Interviewer: How does a nanobody grip a small hydrophobic patch on beta strands when acidic side chains lie all around it? That is the problem at this site on a bacterial multi-ubiquitin domain-containing protein.

The target sequence is: MAVEKDIEVEVWVNDKPVVLRGVRQTGASIKQAAITEGVRIDEDFVLSIELGGGRTKLVGDDDEVVVRAGERFLAIENDDNS

The starting nanobody is: QVQLQESGGGLVQPGGSLRLSCTASESSGRIFIMGWYRQISGKERELVARILLFIGEIDYSDSVKGRFTITRDNTKNTVYLQMNSLKRGDTAVYYCNAFIGKKYEIDNIWGQGTQVTVSS

A model of the two together, with the target as the first chain:
Amino acid sequence: MAVEKDIEVEVWVNDKPVVLRGVRQTGASIKQAAITEGVRIDEDFVLSIELGGGRTKLVGDDDEVVVRAGERFLAIENDDNS
Amino acid sequence: QVQLQESGGGLVQPGGSLRLSCTASESSGRIFIMGWYRQISGKERELVARILLFIGEIDYSDSVKGRFTITRDNTKNTVYLQMNSLKRGDTAVYYCNAFIGKKYEIDNIWGQGTQVTVSS
């Protein structure tokens, strides 16, 4: 039984609230949850987590993240796809 | 290379106003976010205000809401921070910050900082 998936964690993606199901996420799953909740991004956007003081760290699609309530993410359009 | 040039800091009395400006040099990259952080002496740098340009949203820290206003002149890659009703607790080095989109990466760049001192 995946009891962890019943835990809801609210984070921010592009300053919009996004509710995640479970604390173990990936960059792809965070973006998909954001898309589902109407944040105007797509799966090709580049995701970063904000670390305080204005620092950021890239979160790749397959990178695992243990999320905490109130964490803030930025998803920015990938400018490489002409 | 993108560089940020800040100006407008200085000494002001409590209740006074200042306007900071920050200009990004011309660049082939797109600016996705521009804004201001500040570092109060002995504390970590904290968000003041930013514009998420790609979605048109502005984020203010609670400590400055209603007193500070961020605006942008897209034709000059410039943001302004209008600081009204300044308090002694606003004394800090203010840093311009920008996020520049590139091929599969994001450059997070910073200005040199400008001192704002609120003192009588």

Designer: Every structure and verdict here is a computed prediction, unsupported by experiment. Numbering is sequential along each chain, not an antibody scheme. Initially, binder Phe99 in CDR3 rests on target Thr56, Leu74 and Ile76, while the framework meets target Gly53 and Gly54. Each round alters the template, meaning the best binder so far.

Interviewer: Binder Ile33 lies against target Leu74, and binder Ile106 against target Val46 and Ile76. How do I33E and I106V together change binding?

Designer: They erode predicted binding severely, leaving no reliable pose. A charge beside leucine and a shorter hydrophobic side chain could each be responsible.

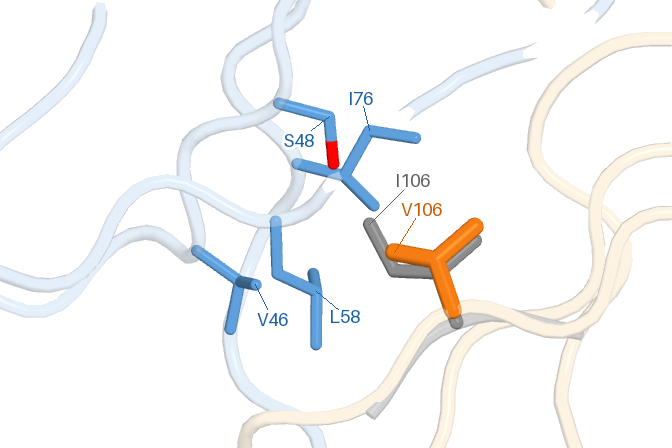
I106V laid onto the earlier pose, with the old side chain gray, the new one orange, and target Val46, Ser48, Leu58 and Ile76 blue. Here and below, any dashes link polar atoms that lie close in one sampled model; some don't hold up in repeat predictions, and the text doesn't count them.

Interviewer: Binder Lys102 only grazes target Asn78 and Asp79. Does the K102H variant hold on as well as the template?

Designer: No, it is predicted to hold on far less well. Its placement is uncertain. Losing positive charge near an acidic loop may matter, but such faint contacts hardly explain the drop.

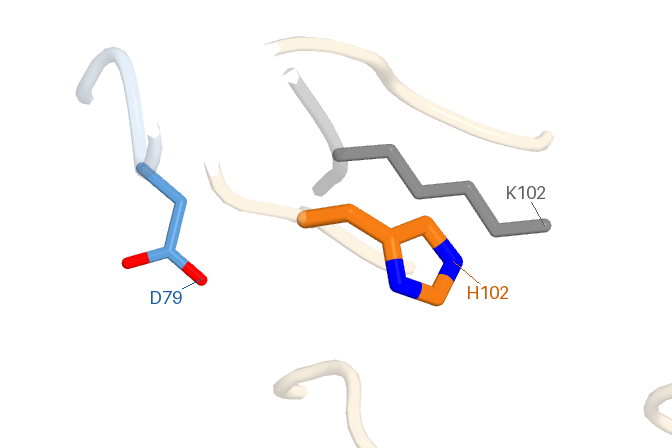
K102H laid onto the earlier pose, with target Asp79.

Interviewer: Binder Tyr104 leans on target Asn78. Is Y104I an improvement when paired with I106A, at the contact with target Val46 and Ile76?

Designer: No, a large predicted step backward. No dependable pose emerges. Alanine probably covers the hydrophobic patch poorly, though either replacement could be at fault.

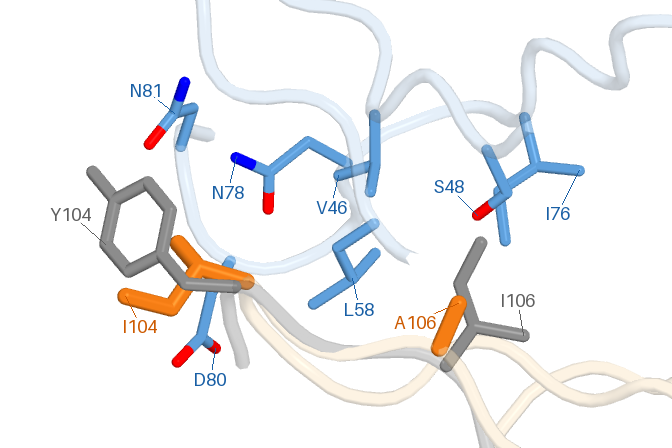
I106A and Y104I, with target Val46, Leu58, Ile76, Asn78 and Asp80.

Interviewer: Binder Phe32 covers target Ile76 and Glu77. Any benefit from F32L plus K102R, at the lysine skimming target Asn78 and Asp79?

Designer: No predicted benefit and no harm, so the template stays. Leu32 keeps target Ile76, Arg102 brushes target Asn78, and binder Phe54 moves from target Asn14 to Phe45. Preserving hydrophobicity and positive charge, respectively, may suffice.

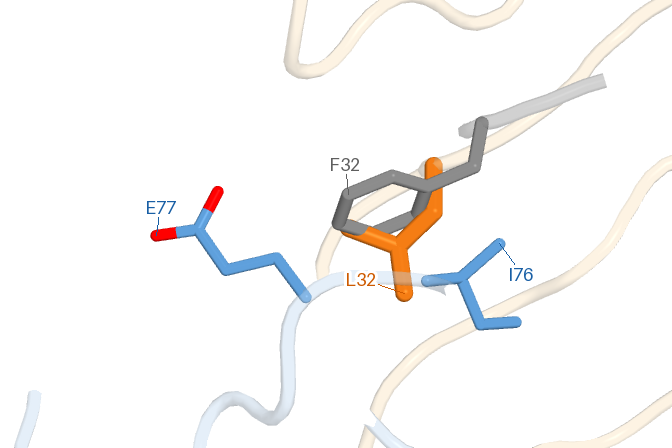
F32L, with target Ile76 and Glu77.

Interviewer: In CDR2, binder Arg50 forms salt bridges with target Asp15 and Glu50, near the target's like-charged Arg72. Binder Phe54 touches target Asn14. Does R50M with F54L make a stronger binder?

Designer: No, a much weaker one in the prediction, with no settled pose. Methionine cannot form those salt bridges, a plausible cause, although F54L may contribute.

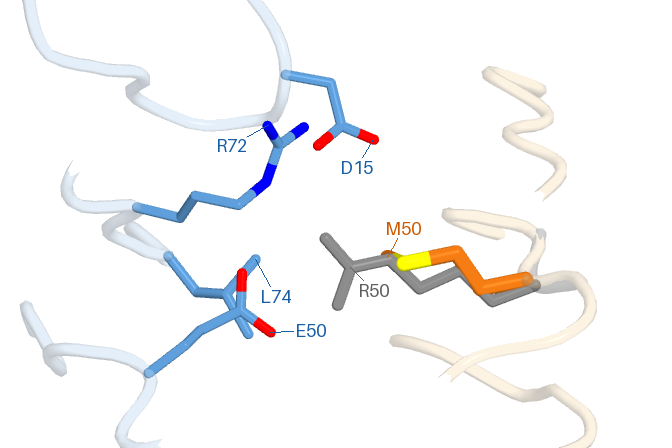
R50M laid onto the earlier pose, with target Asp15, Glu50, Arg72 and Leu74.

Interviewer: Binder Gly101 just reaches target Asp79. What does G101N do to binding?

Designer: It sharply erodes predicted binding, and the complex becomes uncertain. Glycine may permit a CDR3 bend or close approach that a side chain obstructs.

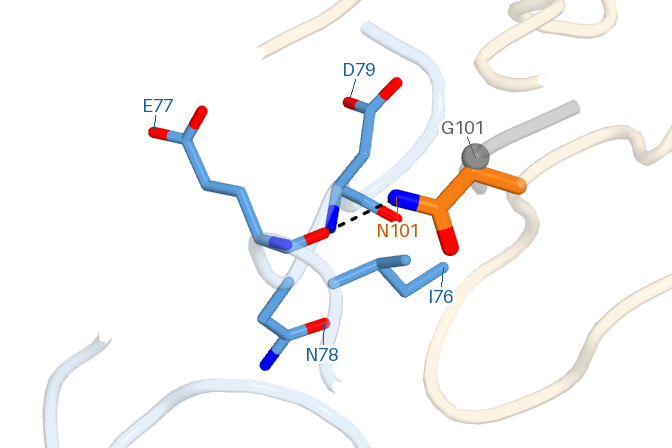
G101N, with target Ile76, Glu77, Asn78 and Asp79.

Interviewer: Binder Phe99 spans target Thr56, Leu74 and Ile76. Is the hold as good with F99E?

Designer: No, the modelled hold is far poorer, without a credible pose. Burying a carboxylate against these largely nonpolar side chains probably strips away its water with nothing to compensate.

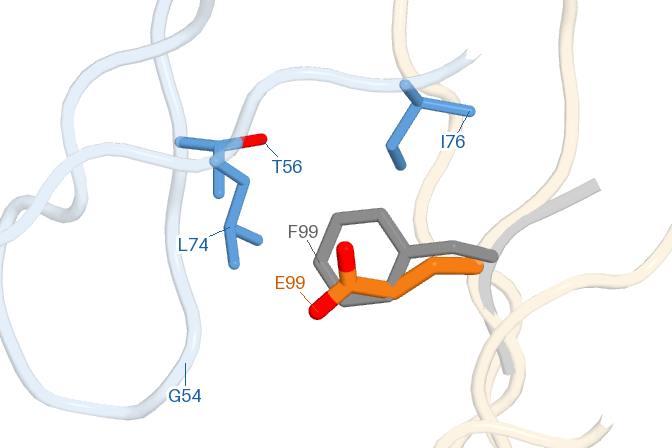
F99E laid onto the earlier pose, with target Gly54, Thr56, Leu74 and Ile76.

Interviewer: F54S and Y104G replace the binder rings that meet target Asn14 and Asn78, respectively. Is that an improvement?

Designer: No, a predicted step backward. Ser54 merely brushes target Glu77, and Gly104 target Val46 and Asn78. Lost packing surface is the likely cost, though I cannot divide it between them.

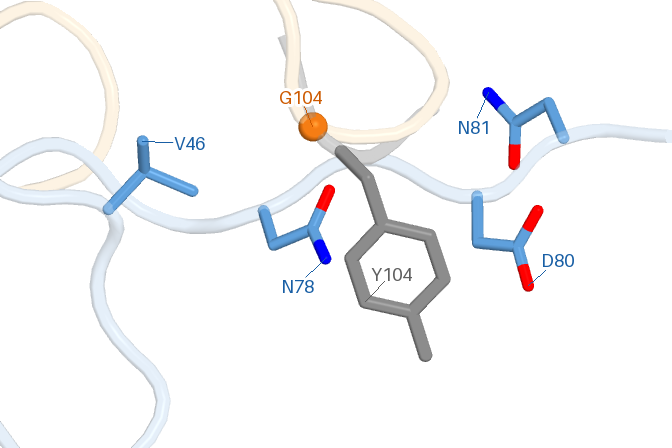
Y104G, with target Val46, Asn78, Asp80 and Asn81.

Interviewer: Binder Leu52 sits against target Asn14, while binder Lys103 both packs and forms a salt bridge with target Asp80. Any benefit from L52Q with K103Y?

Designer: None, the pair is a serious predicted liability. The binder cannot be placed reliably. Losing the salt bridge may hurt, but so may the glutamine.

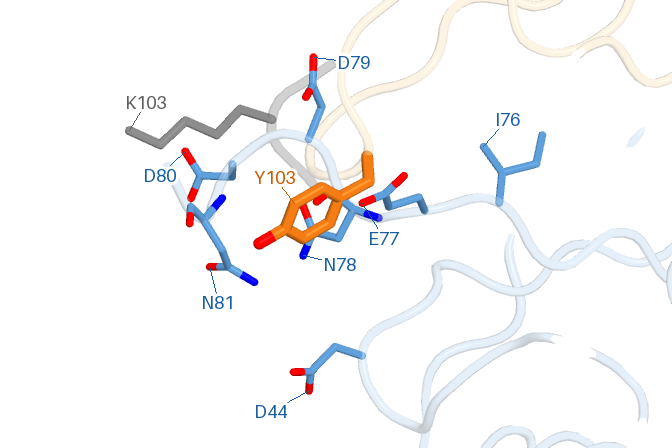
K103Y laid onto the earlier pose, with target Asp44, Asn78, Asp79 and Asp80.

Interviewer: L52K and Y104R also alter the contacts with target Asn14 and Asn78. Is this variant stronger?

Designer: Yes, it is predicted to be stronger and becomes the template. Lys52 forms a salt bridge with target Asp15, Arg104 lies against target Asp80, and binder Phe54 gains target Phe45. Added positive charge probably suits both acidic edges, though neither replacement earns the credit alone.

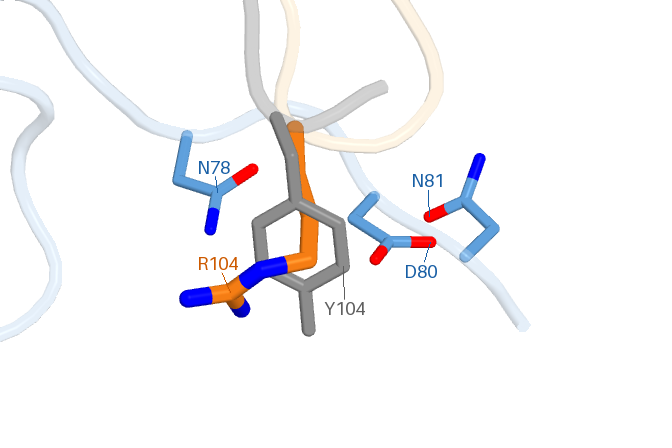
Y104R, with target Asn78, Asp80 and Asn81.

Interviewer: In this template, binder Lys102 skims only target Asp79. How does K102H change binding here?

Designer: Predicted binding again falls steeply, with no trustworthy pose. Since arginine is tolerated alongside F32L, charge may matter here, histidine being mostly neutral.

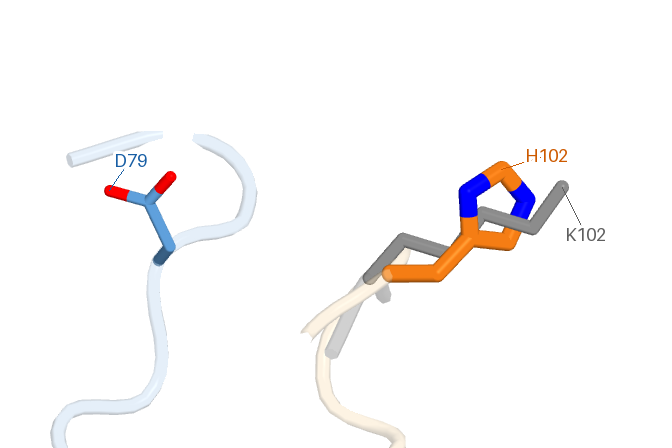
K102H, with target Asp79.

Interviewer: Binder Lys103 now has only glancing contact with target Asp79 and Asp80. Does K103R hold on as well?

Designer: Yes, just as well by prediction, but it is not carried forward. Arg103 grazes target Asn78 and Asp80, so one long cation seems able to stand in for another.

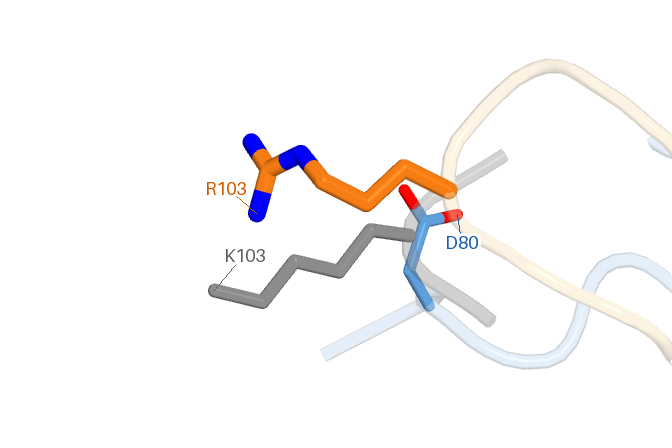
K103R, with target Asp80.

Interviewer: Binder Arg104 rests on target Asp80. Does R104V improve on the template?

Designer: No, it is a large computed step backward, and the pose is unresolved. This isolates position 104. Valine lacks arginine's charge and reach, and its branching next to the backbone may also strain the loop.

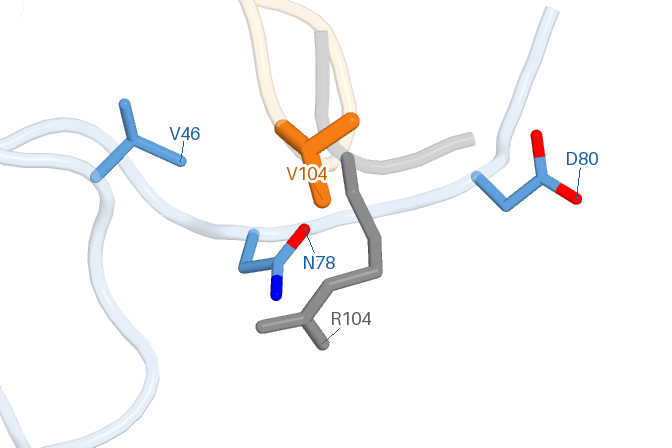
R104V, with target Val46, Asn78 and Asp80.

Interviewer: Binder Phe54 now meets target Phe45 and Ile76. Any benefit from F54S together with R104S, at the contact with target Asp80?

Designer: None, they are a predicted liability. Ser54 scarcely reaches target Glu77, and Ser104 target Asn78 and Asp80, so both are probably too short. The loss is milder than with valine, suggesting that shape matters at 104 as well as charge.

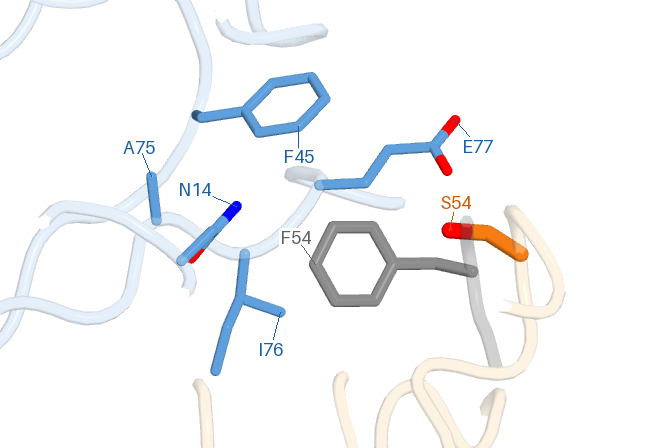
F54S, with target Asn14, Phe45, Ile76 and Glu77.

Interviewer: Binder Glu57 has a salt bridge to target Lys16. Is the E57T variant a stronger binder?

Designer: Yes, stronger as modelled, and it becomes the template. Thr57 only brushes target Asp15. Binder Phe32 also loses its packing with target Glu77 and Asp79, and binder Ile33 with target Ile76. These contacts do not explain the gain. Perhaps shedding negative charge near an acidic surface outweighs the lost bridge.

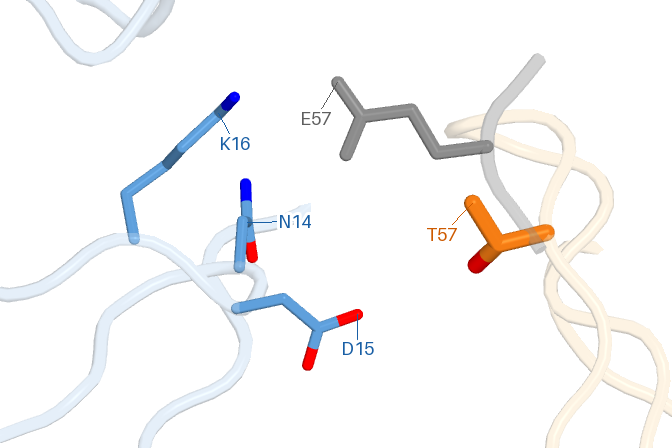
E57T, with target Asn14, Asp15 and Lys16.

Interviewer: Binder Ser28 has no lasting target contact, and binder Phe54 now lies on target Asn14 and Ile76. What do S28K and F54S do together?

Designer: They greatly erode predicted binding. Neither new residue touches the target steadily. Losing the ring is the likelier cause, although F54S is not isolated here.

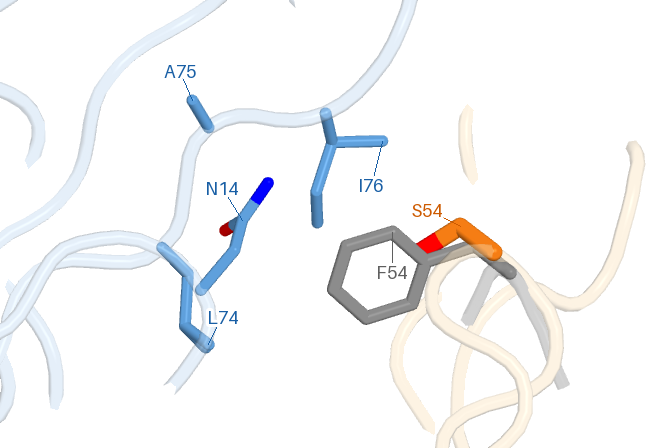
F54S, with target Asn14, Leu74, Ala75 and Ile76.

Interviewer: Binder Lys103 currently skirts target Asn78 and Asp79. Does this template hold on as well with K103R?

Designer: Yes, the expected hold is about equal, and the lysine stays. Arg103 lightly touches target Asp79 and Ser82, consistent with a mobile charge that has no fixed partner.

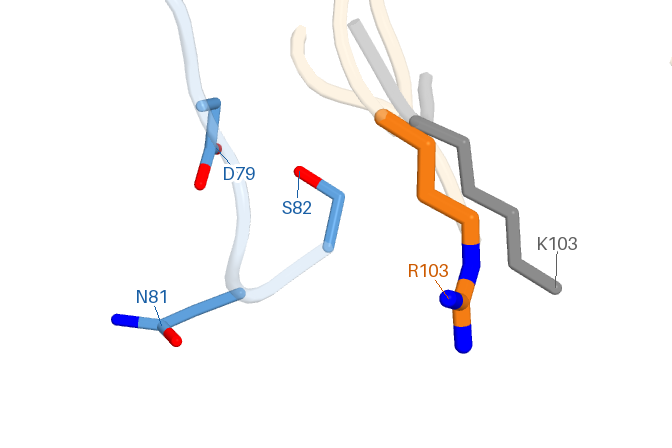
K103R, with target Asp79, Asn81 and Ser82.

Interviewer: Binder Phe32 covers target Ile76, and binder Lys52 pairs with target Asp15. Is F32G with K52L an improvement?

Designer: No, a predicted step backward, and the pose shifts. Gly32 hardly reaches target Ile76, Leu52 returns to target Asn14, and binder Phe54 loses both those partners. Binder Ile33 picks up target Ile76, while target Asp15 gains a salt bridge from binder Arg50 and packing from binder Asp59. This rearrangement apparently cannot repay the missing ring and lysine.

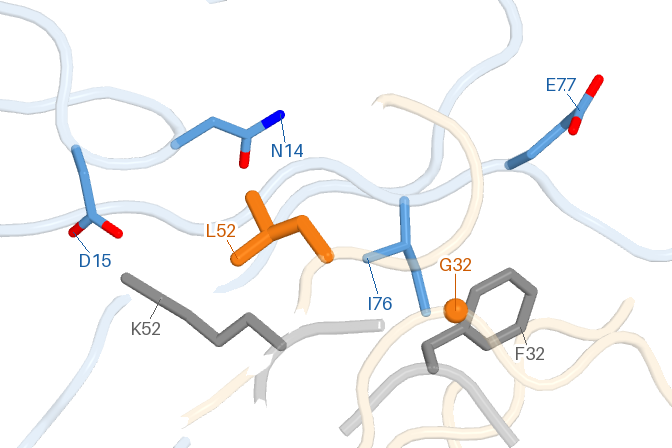
K52L and F32G, with target Asn14, Asp15, Ile76 and Glu77.

Interviewer: Binder Ile55 touches target Asn14, and binder Ile106 still sits on target Val46 and Ile76. Any benefit from I55L with I106L?

Designer: Yes, a predicted benefit, and both are kept. Leu55 stays on target Asn14, while Leu106 retains its partners and adds target Leu58. Leucine branches farther from the backbone and may fit this patch better, though Leu55 could share the credit.

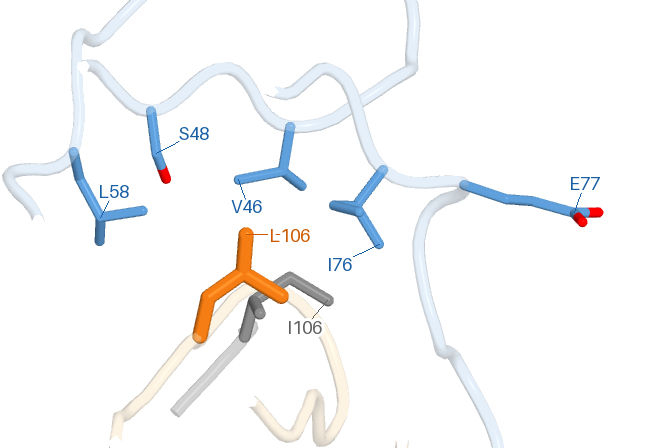
I106L, with target Val46, Ser48, Leu58 and Ile76.

Interviewer: Which design is best overall?

Designer: The one carrying L52K, I55L, E57T, Y104R and I106L. It is predicted to be far better than the start, with a confidently modelled interface.

Its sequence is: QVQLQESGGGLVQPGGSLRLSCTASESSGRIFIMGWYRQISGKERELVARIKLFLGTIDYSDSVKGRFTITRDNTKNTVYLQMNSLKRGDTAVYYCNAFIGKKRELDNIWGQGTQVTVSS

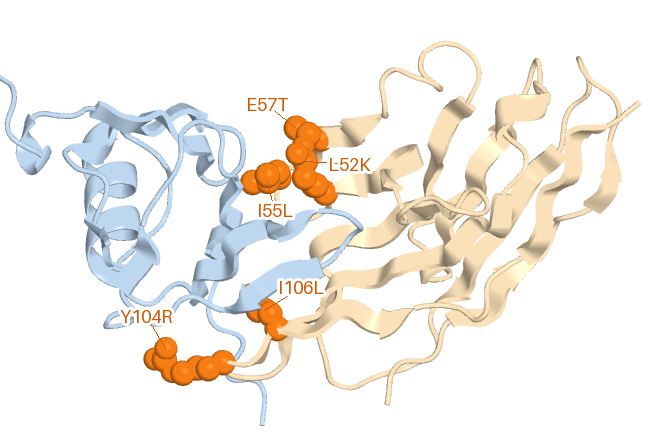
The whole final complex, with the target pale blue, the binder pale orange and the side chains that differ from the start as orange spheres.

Interviewer: What does this target want from a binder?

Designer: The predictions favor a hydrophobic center: binder Phe99 on target Thr56, Leu74 and Ile76, and binder Leu106 on target Val46, Leu58 and Ile76. Binder Phe32 and Phe54 also close around target Ile76, with leucine apparently acceptable at 32, while binder Phe54 and Leu55 cover target Asn14.

Around that center they favor long, positive side chains. Binder Arg50, Lys52 and Arg104 form salt bridges with target Glu50, Asp15 and Asp44, respectively. Lysine or arginine appears to suit binder positions 102 and 103, and threonine is preferred to glutamate at 57. Binder Tyr37, Arg45, Asn108 and Trp110 meet the target's Gly53 and Gly54 loop, though no round tests them.

They disfavor glutamate at binder position 99, asparagine for Gly101, histidine at 102 and valine at 104. Shrinking Phe54 or the side chain at 106 also looks risky, as does an acid at 33 or losing Arg50, but that evidence comes only from paired replacements.